User: The target is a bacterial putative pre-16S rRNA nuclease.

Target sequence: MKGRVLAVDYGSRRIGLALSDPTGTATEPLPTVERRGDDQAAREVAEVARQRGARTVVVGLPLRLDGTEGPQAQAARRFALRLEQYAGVPVRLWDERLTSVQAERLLVDGGIRRARRRLLRDQLSAALLLRSFLEAQPDP

Starting minibinder sequence: QSAEERYYRGLRIATELMTRIARVIRRMRRRRREGEETEEAEEEAEEEIRRLKRALRRVWRFLASQ

Co-folded model of the target and the binder:
Amino acid sequence: MKGRVLAVDYGSRRIGLALSDPTGTATEPLPTVERRGDDQAAREVAEVARQRGARTVVVGLPLRLDGTEGPQAQAARRFALRLEQYAGVPVRLWDERLTSVQAERLLVDGGIRRARRRLLRDQLSAALLLRSFLEAQPDP
Amino acid sequence: QSAEERYYRGLRIATELMTRIARVIRRMRRRRREGEETEEAEEEAEEEIRRLKRALRRVWRFLASQ
């Protein structure tokens, strides 16, 4: 059964969020959640999932380009486990290597300065992750 | 609409443009793998990517100005 998917980008001091419509056709960036601690952030993200009627949550897994897990990927995995305790819906991990690389290339092509590229990447990452996840899913 | 709403709309538009570029690239790669590539199809895809990148640059300028 389809439903809204909430995408979560853990890999910053602010948690990036994006939400799909129920059919998985459209995606919308949402305001970030400040991470003061993993438990506080997990509870707030779970509340967003509930308020918005998400049926699935997807957490980005920031693998190194060679496919191995570094400290950031391990932290995202731990966060996903904690989020699952509060969310009441399935929580999936999703490889975000290709969307991150593609996003950076397009920002560079656009002539955006380094500091601004970092900000925009952070603001777009959850929406791009969500789109990548949705396009990989089989049709109902 | 507020400045914040316009900014988030810009982010949504950028996401859509980036997604469309990715779709064109995936279609080109699939055609190459399956032996269905033609010069005309390659040129059309490259032109579409250029158009989308031009639109994306306008959105980047807007977002960067905020």

All structures and binding effects here are computed rather than measured.

Is predicted binding preserved in the binder's K53L+W60L variant?

Advisor: No, it's greatly reduced. On the binder's second helix, K53 forms a salt bridge with target D109, while W60 hydrogen-bonds to the backbone of target L106 and rests against L107, I112, L120 and L124. The variant cannot be placed reliably, so its contacts are unknown. The starting design remains the running best.

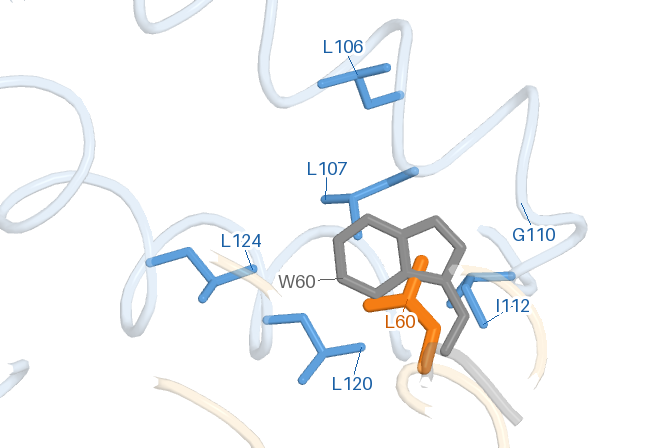
W60L is shown with the old side chain gray, the new one orange and target residues, including L106, L107 and I112, blue. Only one of the repeated predictions is pictured each time, with dashes for its possible hydrogen bonds; the text counts only contacts that most of the models share.

User: Is A3P+W60L better, worse or the same as the running best?

Advisor: About the same in the predictions, so it is not kept. Binder position 3 has no stable target contact either way. The smaller L60 keeps target L107 and I112 but loses tryptophan's other contacts, while binder M18 gains target L107 and L124 and leaves A103. Leucine seems tolerable here, which casts suspicion on K53L in the previous variant.

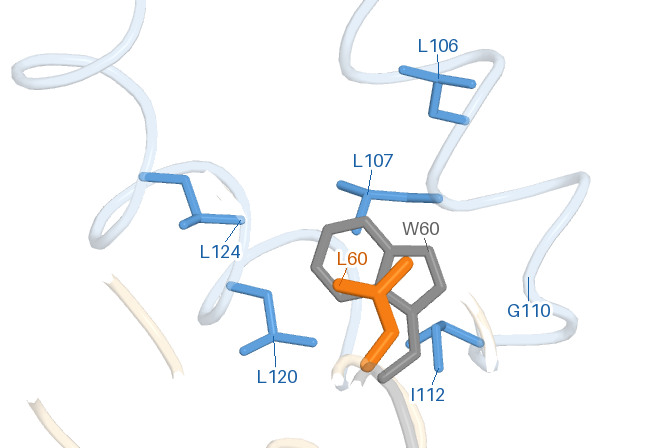
W60L is shown among target L106, L107, I112, L120 and L124.

User: Could R26W+L56M weaken the modelled interaction?

Advisor: Yes, it is predicted to weaken it severely. Binder R26, on the first helix, pairs with target E135, and binder L56, on the second, touches target L106. No dependable binding arrangement emerges for the variant. Tryptophan removes a complementary charge and methionine reshapes a hydrophobic contact, so either could be responsible.

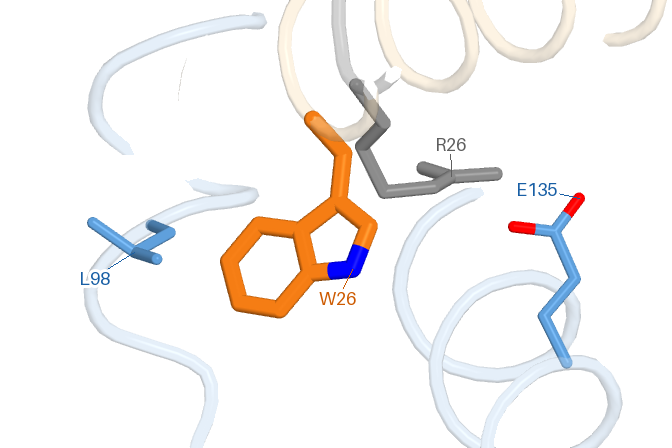
R26W is shown with target L98 and E135.

User: Is R26L+L63D predicted to improve on the running best?

Advisor: No, it is a large step backward. Leucine cannot make R26's salt bridge to target E135. Binder L63, near the end of the second helix, lies against target L120 and hydrogen-bonds through its backbone to target R116. The variant's placement is uncertain, but a charged aspartate plausibly suits that leucine neighbor poorly.

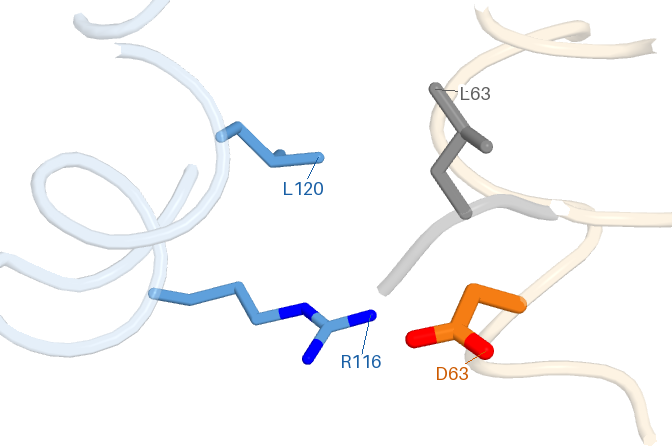
L63D is shown with target R116 and L120, with the variant overlaid on the earlier design's pose.

User: Does M18S+R57K show enhanced predicted affinity over the running best?

Advisor: No, it is sharply diminished. Binder M18 reaches from the first helix to target A103, L106 and L128, while binder R57 meets target G110. The variant has no trustworthy bound model. Small, polar serine probably leaves the hydrophobic patch unfilled, though its effect cannot be separated from R57K.

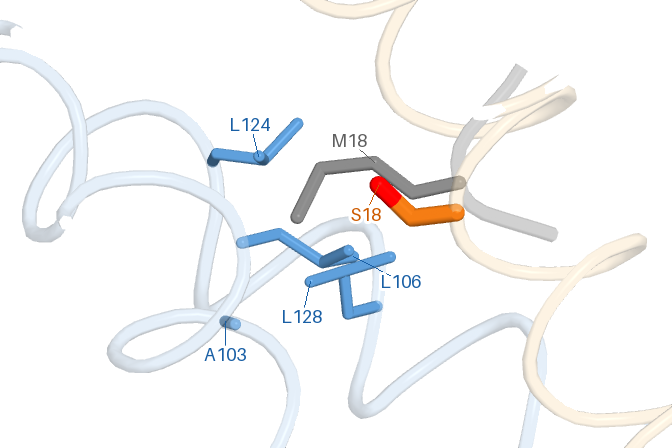
M18S is shown with target A103, L106, L124 and L128.

User: Is predicted binding preserved, improved or reduced following L11K+R26A?

Advisor: Reduced, by a wide margin. Binder L11 nestles against target P29, Q123 and L124, where lysine would bring charge into a largely nonpolar contact. R26A also removes a partner for target E135. The new contacts cannot be modelled with confidence. Each variant replacing R26 has fared badly, but always with another edit present.

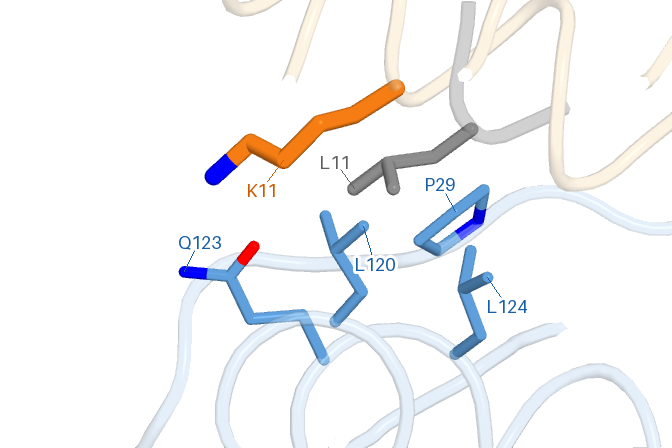
L11K is shown with target P29, L120, Q123 and L124.

User: Is predicted binding preserved in the R12E+I25E variant?

Advisor: Preserved and improved, making this the running best. On the first helix, I25 only grazes target Q102, whereas E25 forms a salt bridge with target R105. R12's packing against target P29 gives way to E12's light contact with target T27, E28 and P29, and binder Y8 loses target P31. The new charge pair is a plausible source of the gain, though neither edit is isolated.

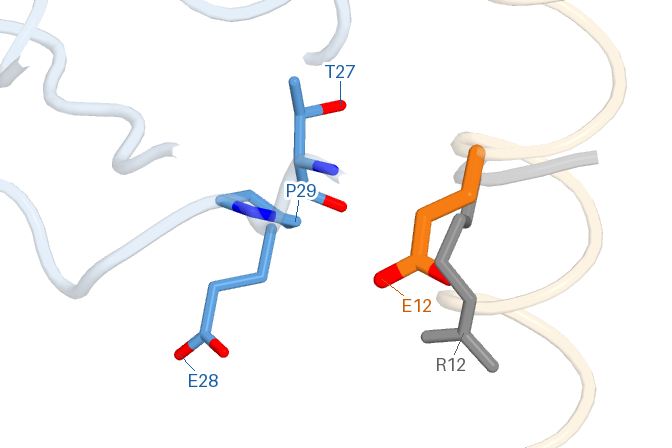
R12E is shown with target T27, E28 and P29.

User: Is E12K+E25Y better, worse or the same as the running best?

Advisor: Worse, according to the predictions. K12 packs against target P29 and binder Y8 gains target L30 and P31, but Y25 loses the salt bridge to target R105 and finds no lasting partner. This suggests that the charge pair matters more than the added packing.

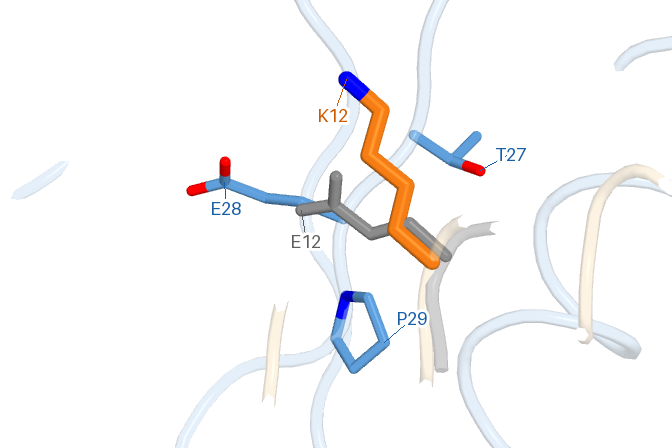
E12K is shown beside target T27, E28 and P29.

User: Could T19Q+L63E weaken the modelled interaction?

Advisor: Yes, it is expected to weaken it greatly. Binder T19 only brushes target R131 and E135 in the running best, while L63 contacts target L120 and R116. The variant has no reliable placement. Both acidic replacements of L63 accompany large losses, consistent with a hydrophobic preference, although T19Q may contribute.

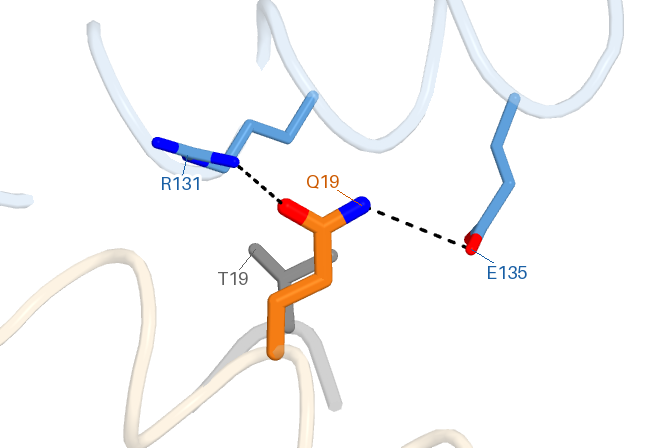
T19Q is shown with target R131 and E135.

User: Is E25N+L56F predicted to improve on the running best?

Advisor: No, it is a major step backward. Neutral asparagine gives up E25's salt bridge with target R105, and phenylalanine may be too bulky where L56 meets target L106. Both explanations are tentative because the variant's bound structure is uncertain.

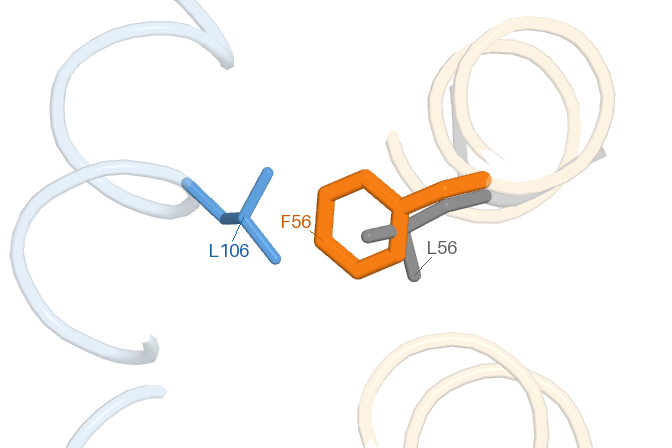
L56F is shown beside target L106.

User: Does Y7I+R57K show enhanced predicted affinity over the running best?

Advisor: No, it is much diminished. Binder Y7, early in the first helix, leans on target Q123 and hydrogen-bonds to it, a bond isoleucine's side chain cannot make. R57 only skims target D109 and G110. Losing tyrosine seems the likelier cause, but there is no dependable bound model, and both variants carrying R57K fare badly.

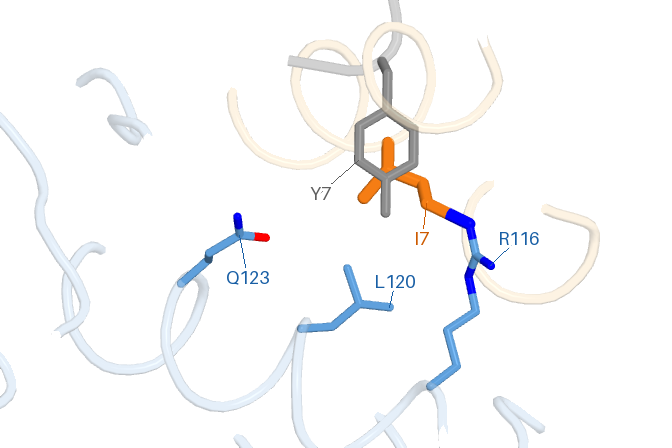
Y7I is shown with target R116, L120 and Q123.

User: Is predicted binding preserved, improved or reduced following E12S+K53D?

Advisor: Greatly reduced. S12 keeps E12's faint contacts with target T27, E28 and P29. K53 sits near the like-charged target R105, whereas D53 has no stable contact, and binder W60 loses its hydrogen bond to target L106. These contacts don't fully explain the drop. Aspartate may be unfavorable near target D109, lysine's partner in the starting design.

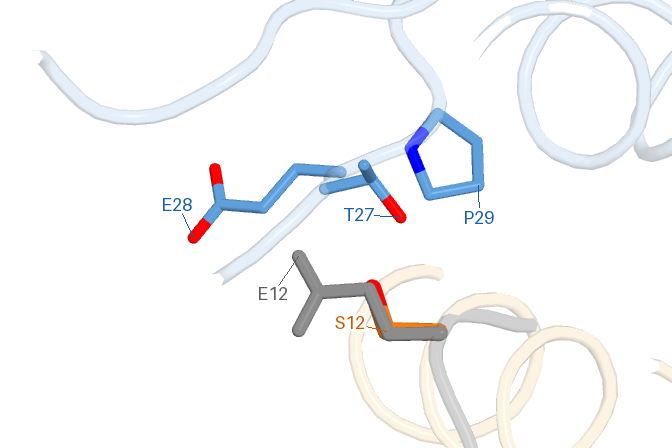
E12S is shown with target T27, E28 and P29.

User: Is predicted binding preserved in the T15A+W60L variant?

Advisor: Preserved and improved, so both edits join the running best. T15 packs against target A127, L128 and R131, which the smaller A15 touches only lightly. L60 retains target L107 and I112 from tryptophan's contacts. Meanwhile, binder E16 gains target R131, and binder M18 gains target L107 and L124. Alanine may let the first helix settle more snugly. W60L was roughly neutral alongside A3P, which points toward T15A, but the backgrounds differ.

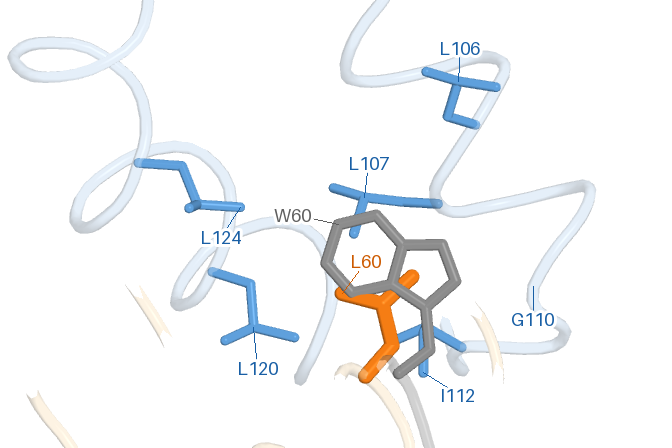
W60L is shown with target L106, L107, I112, L120 and L124.

User: Is E16D+I21K better, worse or the same as the running best?

Advisor: Far worse in the predictions. The shorter D16 loses target R131. K21 still touches target L106, but puts a charged residue where isoleucine offered a hydrophobic match. Binder M18 loses target A103 and its backbone hydrogen bond to target Q102, and binder L11 replaces Y8 against target P29. Either edit could be unsettling the first helix's fit.

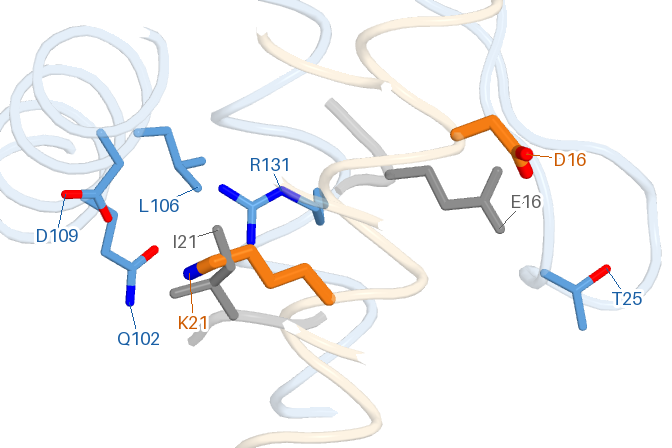
I21K and E16D are shown with target T25, Q102, L106, D109 and R131.

User: Could A15G+E25S weaken the modelled interaction?

Advisor: Yes, it is predicted to weaken it. G15 keeps light contact with target L124, L128 and R131 but leaves A127. S25 loses the salt bridge to target R105, and binder M18's backbone bond to target Q102 disappears. The missing charge pair fits the earlier results, though glycine may also destabilize the helix.

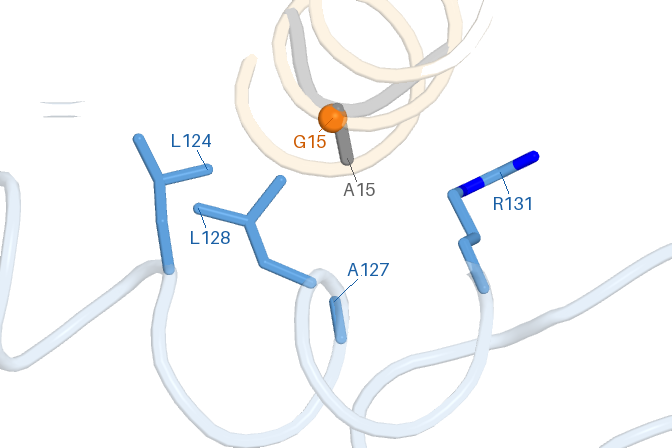
A15G is shown with target L124, A127, L128 and R131.

User: Is A15M+A64E predicted to improve on the running best?

Advisor: No, it is a large step backward. Both alanines make only glancing contacts. M15 packs against target T27 and A127, while E64, at the second helix's end, packs against target I112 and R116 and forms a salt bridge and hydrogen bond with R113. Binder Y8 and L11 also gain packing. However, binder E16 loses target R131, binder M18 loses target A103, and binder E12 approaches the like-charged target E28. Methionine may push the helix out of position, outweighing the added contacts.

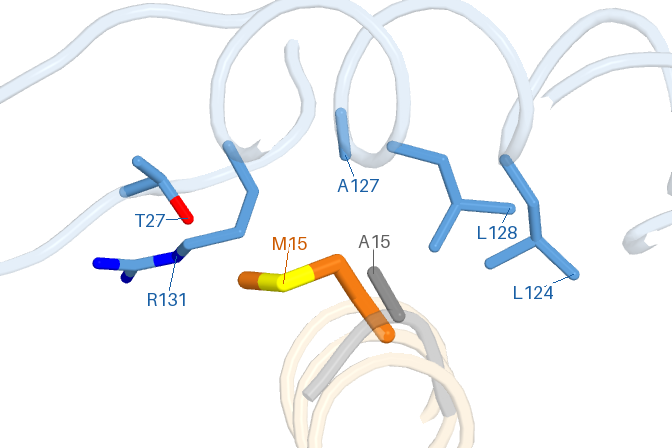
A15M is shown with target T27, L124, A127, L128 and R131.

User: Which design is best overall, and what does this target want from a binder?

Advisor: The best carries R12E+T15A+I25E+W60L. It is predicted to be far better than the start, with a confidently modelled interface.

Final sequence: QSAEERYYRGLEIAAELMTRIARVERRMRRRRREGEETEEAEEEAEEEIRRLKRALRRVLRFLASQ

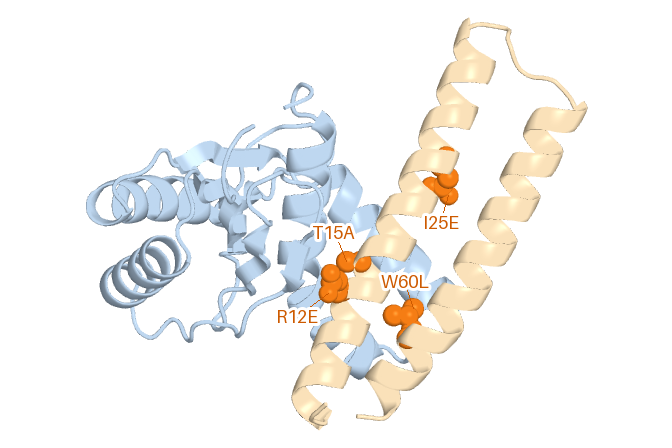
The whole final complex is shown with the target pale blue, the binder pale orange and side chains that differ from the start as orange spheres.

The predictions favor a hydrophobic center, with binder L11, M18, I21, L56, L60 and L63 covering target L106, L107, I112, L120, L124 and L128. Leucine suffices at binder position 60, and position 15 appears to suit small, helix-friendly alanine.

Around that center, they favor complementary polar partners: binder E25 with target R105, binder R23 and R26 with target E135, and binder K53 with target D109. Binder Y7 hydrogen-bonds to target Q123, binder E16 reaches target R131, and binder Y8 and E12 rest against target P29.

The predictions disfavor charged or small polar residues in the hydrophobic center, removal of those salt bridges, and extra bulk at binder positions 15 and 56. Because the edits come in pairs, each of these single-position preferences remains an inference.